User: The target is a DUF4268 domain-containing protein from Thermococcus piezophilus, and the binder is a nanobody. Where do they meet?

Target: MKTLSINNVFSREEEFSDWLVENIEVLGEKIGIELEDIKREYQIGNYFVDILARDTNSGARVIIENQFGKTNHDHLGKILTYASGANAKIMVWIAEKFSDEHKQALNWLNENTRQDIGFFGLEVKAVRIGSSPYAMDFDVVVMPNQWQKN

Starting nanobody: QVQLVESGGGSVQAGGSLRLSCAASGSTDDILFFGWFRQAPGKEREGVAALNVVVGTTYYADSVKGRFTVSLDNAKNTVYLQMNSLKPEDTALYYCAATDERIDDYFDPNEYKYWGQGTQVTVSA

Modelled complex:
């Protein structure tokens, strides 16, 4: 199995965000949420949420923030700011690599927020087996406690 | 090493169609992007279309959007450029290009490592 960083696949984070919107069912299957009403660059005051969606089952708003490279404090701050501004219940953070500290931060948030609030952390890469085409692969590294129990 | 061989060029009347082929051989498993470029006499080589092999996304220059379609047949390692509604200004030498490296500008010829010899397309009024 060969792997490839997504920054070799996409020239800009916006292109990855565009691809993700067009292929949102891939993400939805990984986190167990059917996503609909997808919006790019949703304006909240002076900020733009990268991807806003809705959980079909609960009607809750979902924000999705993605990045190249390793997680950082700036993106954690964006997620919290956008979640509050959009009144979102589900927050999805996608990066190429999660630091242990950011996994712990999301786990802490999952343990210390209301049960209807959930944080997902996903690591993303492109993978190939033998001479097959590359495919995008998501690995869930943090999920809300209620998803773990099911 | 990757070798690219274009075919399918020729002469056609305005409004007609052509399909160009680009057969890739050699170390093709690591190719990430294909591009189609063209060069008219006295002009610089310009990007026409590109294909991201990993996710299947296609990109087109404004001058050809809605008329040209790029596709890939993985089984044959062959990239196609379907050119419809051809105009005299589409007359050029068309090149297939490929790379196994990251690209910032899909239409910048300097970002592509491998090139074919070109195939001539001539569109008469």
């Amino acid at each position: 199995m060969k792997t490839l960083s997504i920054n070799n696949v996409f020239s800009r984070e916006e292109e990855f965000s565009d691809w993700l919107v067009e292929n949102i069912e891939v993400l939805g299957e990984k986190i167990g949420i059917e996503l609909e009403d997808i919006k790019r660059e949703y304006q909240i005051g002076n900020y733009f949420v990268d991807i806003l969606a809705r959980d079909t089952n609960s009607g809750a708003r979902v924000i999705i923030e993605n990045q190249f490279g390793k997680t950082n404090h700036d993106h954690l701050g964006k997620i919290l700011t956008y979640a509050s501004g959009a009144n979102a219940k589900i927050m999805v953070w996608i990066a190429e690599k999660f630091s242990d500290e950011h996994k712990q931060a999301l786990n802490w948030l999952n343990e210390n927020t209301r049960q209807d609030i959930g944080f997902f952390g996903l690591e993303v890469k492109a993978v190939r087996i033998g001479s097959s085409p590359y495919a995008m692969d998501f690995d869930v590294v943090v999920m809300p406690n209620q998803w773990q129990k099911n | 090493q990757v070798q690219l061989v274009e075919s399918g060029g020729g002469s056609v009347q305005a409004g007609g169609s052509l399909r160009l082929s680009c057969a890739a051989s050699g170390s093709t498993d690591d190719i990430l992007f294909f591009g189609w470029f063209r060069q008219a006499p006295g002009k610089e080589r310009e990007g026409v279309a590109a294909l991201n092999v990993v996710v299947g996304t296609t990109y087109y220059a404004d001058s050809v959007k809605g008329r040209f379609t790029v596709s890939l047949d993985n089984a044959k390692n062959t990239v196609y450029l379907q050119m419809n509604s051809l105009k005299p200004e589409d007359t050029a030498l068309y090149y297939c290009a490929a790379t196994d490296e990251r690209i910032d500008d899909y239409f910048d010829p300097n970002e592509y490592k491998y090139w074919g010899q070109g195939t001539q397309v001539t569109v008469s009024a």

Reply: The site spans target helices (N7 to V9, E15, W19), strands (L4, R128, M136) and loops (F10, S11, S131, Y134). All structures and binding effects here are computer predictions, not measurements. Numbering is sequential along each chain, with no antibody scheme.

User: What happens with D29F and F34Y in the nanobody's CDR1?

Reply: D29 lies against target S131 and hydrogen-bonds through its backbone to target R128, while F34 has no steady partner. The mutant ranks about level, so the starting design remains the parent sequence. F29 still meets S131 but loses the bond, and Y34 gains nothing.

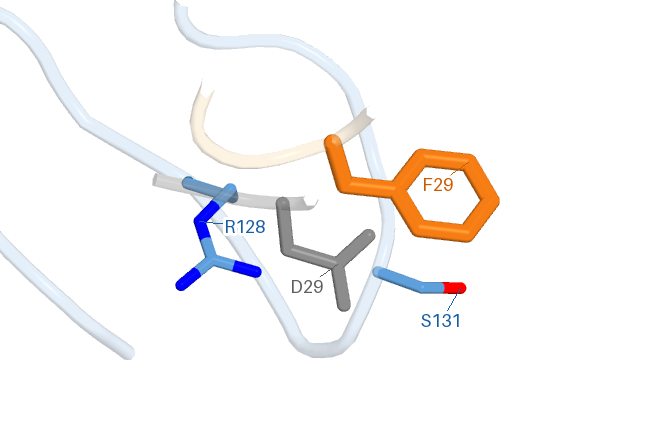
D29F beside target R128 and S131, with the old side chain gray, the new one orange and target residues blue. Dashes in these pictures mark polar contacts in a single prediction; only those that persist from model to model count as bonds in the text.

User: And N52D and T58A in CDR2, with I103P and D104N in CDR3?

Reply: N52 hydrogen-bonds to the backbone of target V9, I103 and D104 graze target S11, and T58 has no lasting contact. This set ranks far worse and is dropped. No reliable pose emerges. Aspartate lacks asparagine's hydrogen-bond donor and proline constrains a loop, so either might contribute.

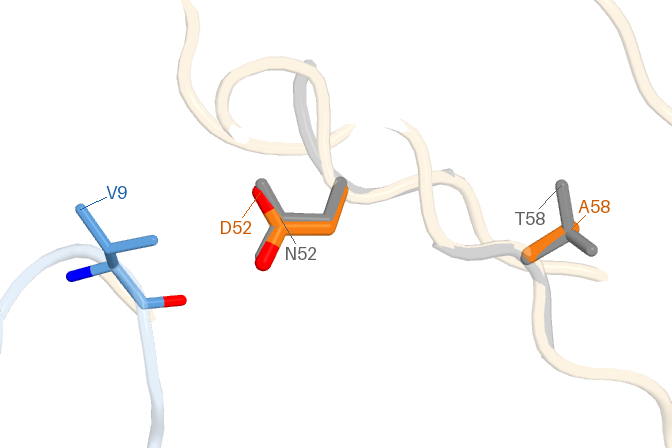
N52D and T58A near target V9, overlaid on the parent's pose.

User: What about D29I, F33H and N52L?

Reply: D29 contacts target R128 and S131, F33 brushes target N8 and V9, and N52 bonds to the V9 backbone. The changes are predicted to improve binding greatly, and this becomes the parent sequence. I29 keeps the backbone bond, H33 hydrogen-bonds to the N8 backbone, and L52 rests against target F10. Binder I103 and Y106 also gain bonds to target S11. Histidine offers a polar group that phenylalanine lacks, and leucine plausibly suits an aromatic neighbor, though neither change is isolated.

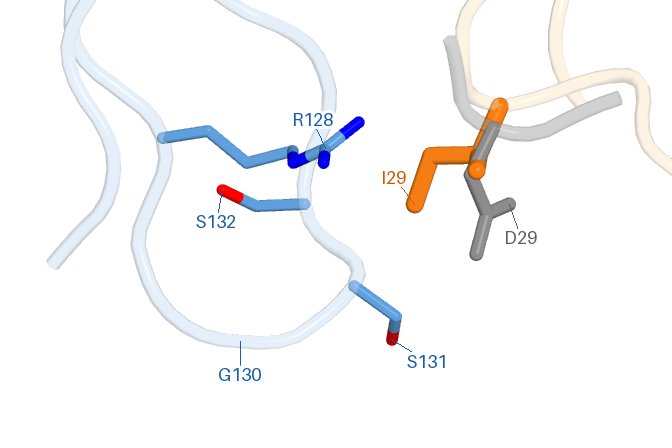
D29I with target R128, G130, S131 and S132.

User: How do D104Y and Y106R fare in CDR3?

Reply: D104 skims target S11 and R12, while Y106 packs and hydrogen-bonds with target S11 and E15. The mutant is superior by the score and becomes the parent sequence. R106 forms a salt bridge with E15, Y104 only grazes S11, and binder R102 loses its bond to the S11 backbone. Replacing an acid and adding a base probably suits the negative E15, but the two effects cannot be separated.

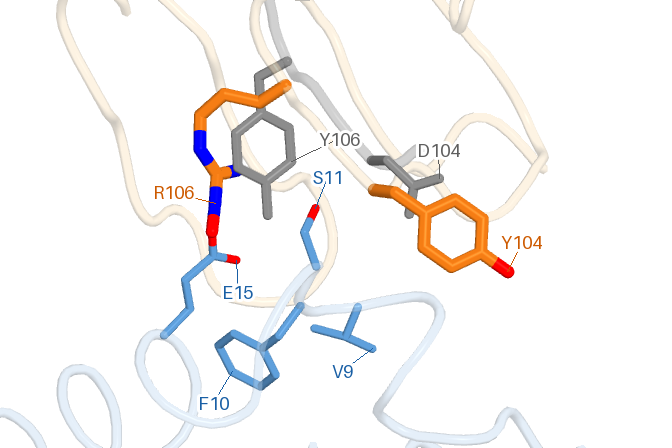
Y106R and D104Y with target V9, F10, S11 and E15.

User: What do I29E, V55W, R102H and I103S do?

Reply: I29 contacts target R128 and S131, and V55 nestles among target V9, F10, W19 and M136. R102 engages target N7 and N8, and I103's backbone bonds to target S11. By the model, this mutant is far less likely to bind, and it is discarded. The nanobody adopts a different pose: W55 meets target E101 and Q104, binder H102 and S103 lie along target residues 99 to 102, and E29 has no steady partner. Tryptophan may be too large for valine's niche, though any of the changes could contribute.

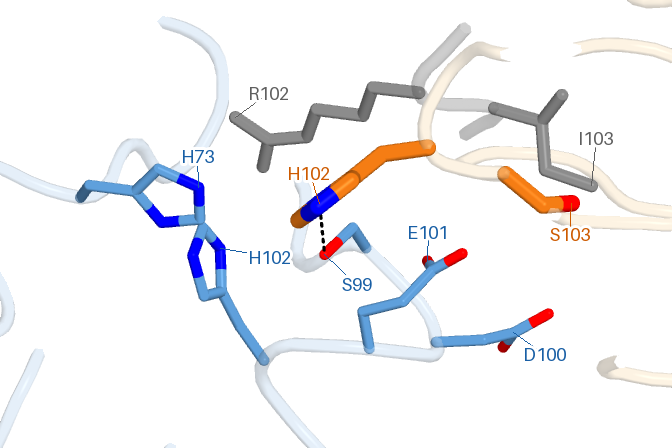
R102H and I103S with target H73, S99, D100, E101 and H102, the old binder overlaid on the new pose.

User: And T28V with F34Y?

Reply: Neither CDR1 residue touches the target consistently. The ranking hardly moves, and the parent sequence stays. The replacements likewise find no partner, which may explain the tie, although binder R106 adds a hydrogen bond to target S11.

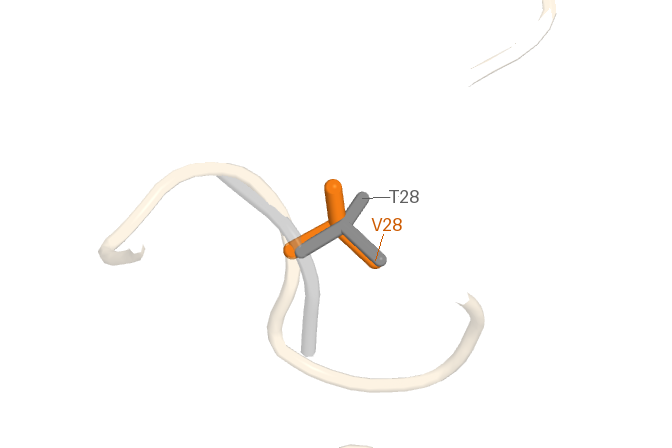
T28V, with no target residue close enough to draw.

User: What about I29D with E111D?

Reply: I29 bonds to target R128 and leans on target S131, while E111 in CDR3 has no stable contact. Predicted binding is essentially unchanged, so neither is kept. D29 retains the R128 bond, and binder I103 trades its bond to target S11 for packing. Position 29 probably tolerates variety because it bonds through its backbone, which suggests the earlier large gain owes more to F33H or N52L.

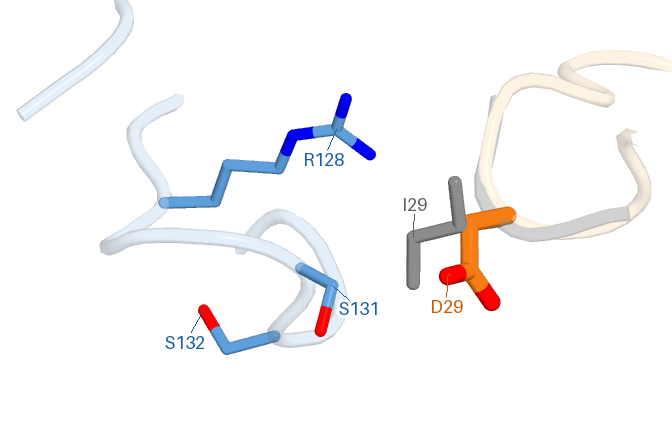
I29D beside target R128, S131 and S132.

User: How about I29N, T57Y and E101H?

Reply: I29 meets target R128 and S131, T57 in CDR2 brushes target W19, and E101 in CDR3 brushes target N8. The result is far inferior by the score and is set aside. Yet N29 keeps its contacts, H101 still grazes N8, and Y57 packs against target F10, W19 and E22, hydrogen-bonding to E22 and the W19 backbone. Binder L32 and R102 gain contacts too. These contacts do not explain the loss.

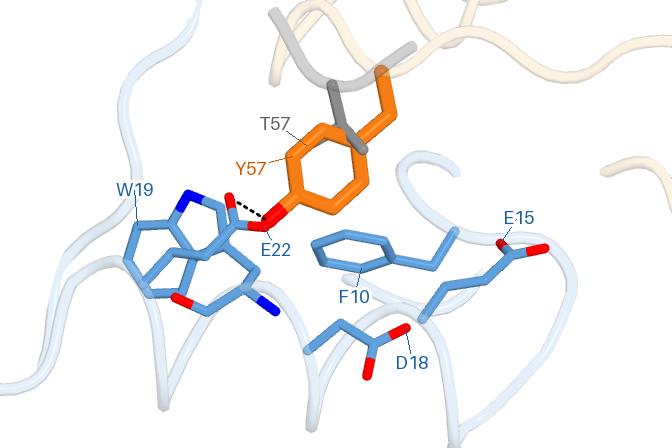
T57Y with target F10, E15, D18, W19 and E22.

User: What follows from I29Q, L52Y, R102L and R106D?

Reply: On the target, I29 contacts R128 and S131, L52 contacts F10, R102 holds N7 and N8, and R106 pairs with E15. Together the changes are predicted to impair binding severely, leaving the parent sequence in place. The pose is uncertain. D106 might repel E15, and leucine cannot replace arginine's side-chain hydrogen bonding.

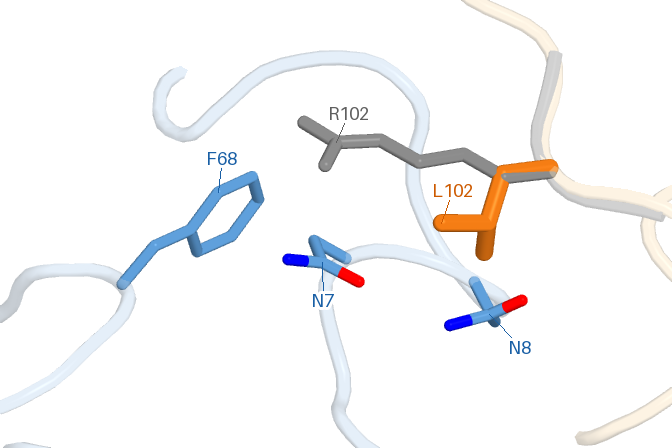
R102L near target N7, N8 and F68, overlaid on the parent's pose.

User: And I29V, D30Y, R102E and R106W?

Reply: I29 and R102 have the partners just described, while D30 and R106 form salt bridges with target R128 and E15, respectively. This mutant ranks far worse and is not kept. It cannot be placed reliably. Removing both charge pairs is a plausible cause, as is reversing the charge at binder position 102.

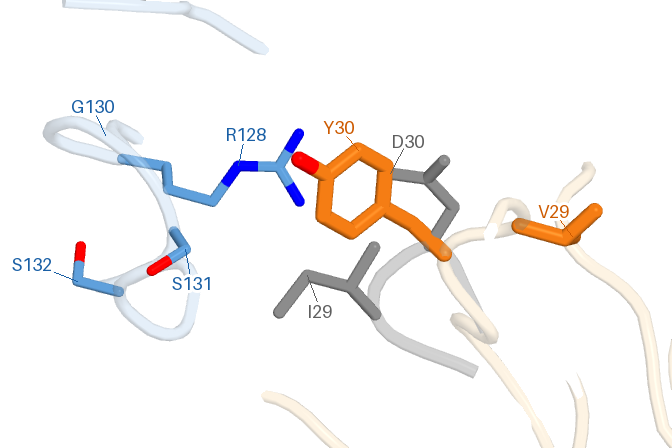
D30Y and I29V near target R128, G130, S131 and S132, overlaid on the parent's pose.

User: What about T28V with T57S?

Reply: T28 has no steady partner, and T57 just reaches target W19. By the score it is roughly a tie, so the parent sequence stands. V28 stays unengaged and S57 still grazes W19, suggesting that threonine's methyl group matters little there.

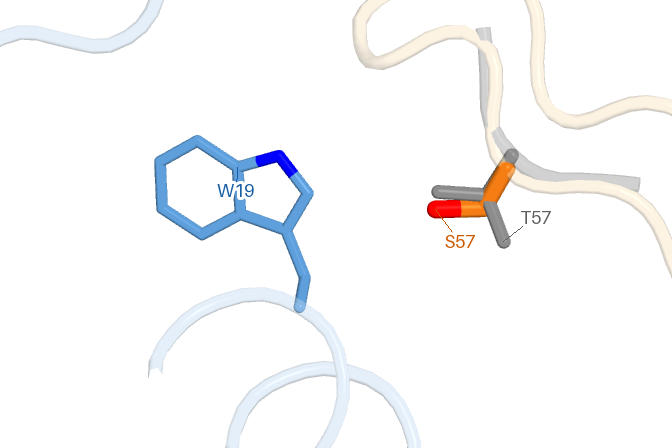
T57S beside target W19.

User: How do V55W, Y59N and I103N fare?

Reply: V55 sits in the hydrophobic patch around target F10 and W19, Y59 in CDR2 lies against target E15, and I103 bonds to target S11. The model finds binding much less likely, and the changes are dropped. No dependable pose results. Both mutants carrying V55W do badly, consistent with crowding, although each has other changes.

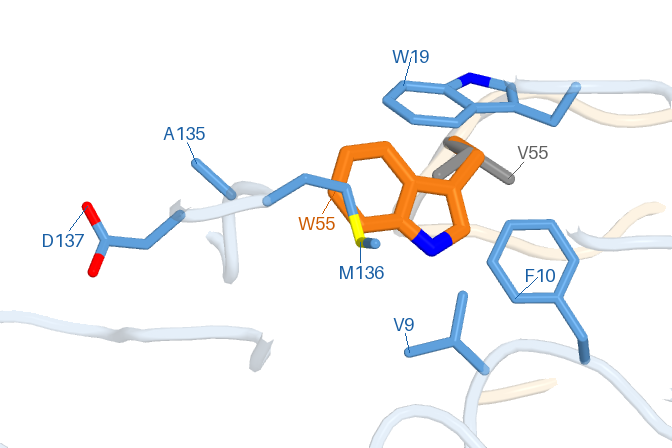
V55W near target V9, F10, W19, A135, M136 and D137, overlaid on the parent's pose.

User: And V54A with Y59Q, both in CDR2?

Reply: V54 presses on target V9 and Y134, and Y59 on target E15. The pair is far inferior by the score and is rejected. Its placement is unresolved. Alanine is smaller than valine and glutamine lacks tyrosine's ring, so lost packing at either position could be responsible.

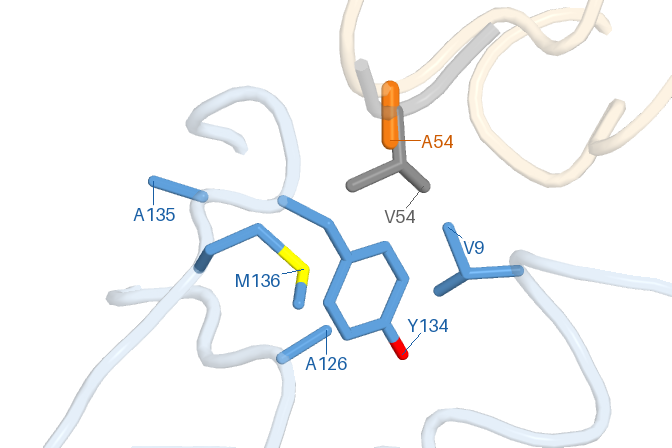
V54A near target V9, A126, Y134, A135 and M136, overlaid on the parent's pose.

User: What do D30R and I103N do?

Reply: D30 pairs with target R128, and I103's backbone bonds to target S11. They are predicted to impair binding sharply, so the parent sequence stays. There is no trustworthy pose to inspect. R30 would probably face a like charge in R128, but I103N appears in another poor mutant and may share the blame.

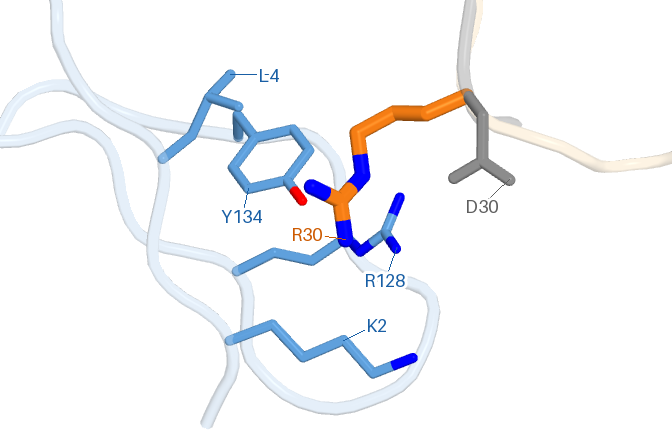
D30R near target K2, L4, R128 and Y134, overlaid on the parent's pose.

User: What about D30Y, L52F and I103Y?

Reply: The old residues contact target R128, F10 and S11, respectively. The mutant ranks far worse and is discarded. Its contacts cannot be assigned with confidence. Tyrosine removes the charge that pairs with R128, and the added rings may overcrowd the interface.

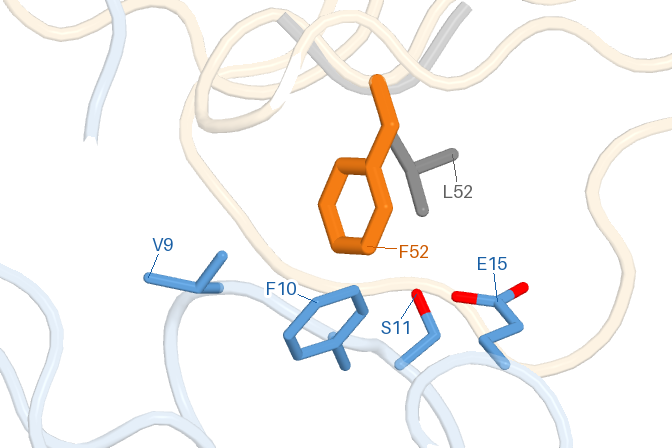
L52F with target V9, F10, S11 and E15.

User: And T28V, G56S, T57S and E111D?

Reply: T57 brushes target W19, and the others have no steady contact. This mutant ranks better and becomes the parent sequence. The new residues add no contacts themselves. Elsewhere, binder L52 reaches target E15, Y59 hydrogen-bonds to target D18, and I103 swaps its bond to target S11 for packing. Only G56S is absent from the earlier neutral mutants, so serine may be steadying CDR2 in place of flexible glycine, though a combined effect is also possible.

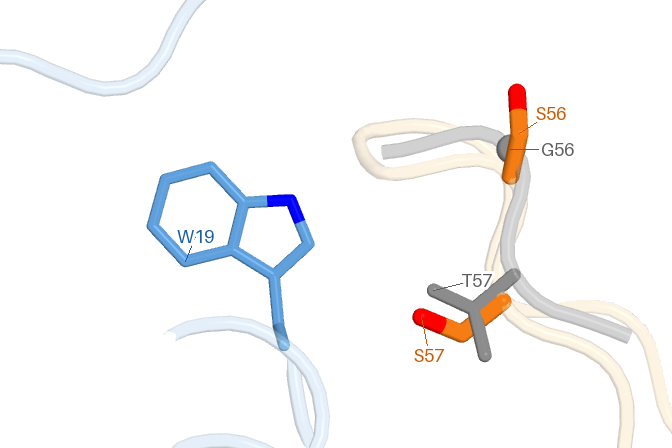
T57S and G56S beside target W19.

User: How about I29N, V54A, R102L and Y104R?

Reply: On the target, I29 meets R128 and S131, V54 meets V9 and Y134, R102 holds N7 and N8, and Y104 skims S11 and R12. Binding is far less likely, by the model, and the parent sequence is retained. No convincing pose appears. V54A and R102L each recur from poor mutants, so lost packing and hydrogen bonding are reasonable suspects.

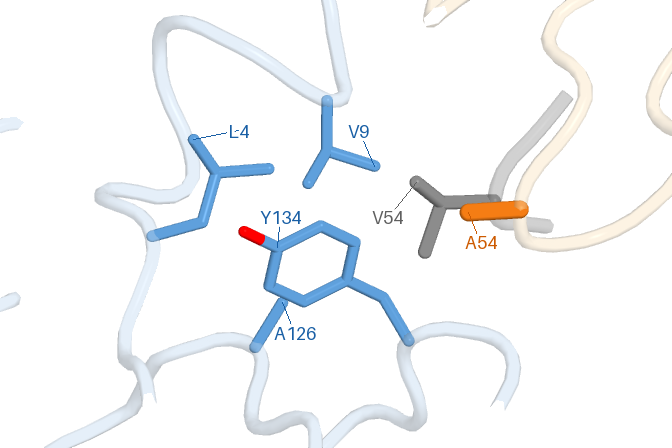
V54A near target L4, V9, A126 and Y134, overlaid on the parent's pose.

User: Which design is best overall?

Reply: The one carrying T28V, D29I, F33H, N52L, G56S, T57S, D104Y, Y106R and E111D. It ranks far better than the start, and its interface is predicted with confidence.

Final nanobody: QVQLVESGGGSVQAGGSLRLSCAASGSVIDILHFGWFRQAPGKEREGVAALLVVVSSTYYADSVKGRFTVSLDNAKNTVYLQMNSLKPEDTALYYCAATDERIYDRFDPNDYKYWGQGTQVTVSA

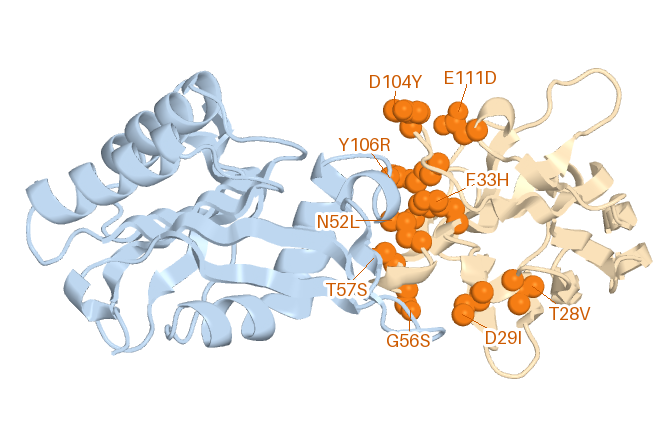
The final complex, with the target pale blue, the binder pale orange and side chains that differ from the start as orange spheres.

User: What does this target want from a binder?

Reply: The predictions favor a hydrophobic center of modestly sized aliphatic side chains, with binder L52, V54 and V55 covering target V9, F10, W19, Y134 and M136, and binder L32 against target L4. They also favor complementary charges: an acid at binder 30 for target R128, and arginine at binder 106 for target E15. Binder H33 and R102 supply hydrogen bonds to the target backbone at N8 and N7, Y59 offers a ring for target E15 and a hydroxyl for target D18, and I103 rests on target S11.

Binder positions 28, 29, 34 and 111 appear more tolerant, and serine is accepted at 56 and 57. The predictions disfavor mutants that remove the salt bridges, put aromatic bulk at binder 52, 55 or 57, shrink V54, or replace Y59, R102 or I103. Because every mutant combines changes, each of these preferences is an inference.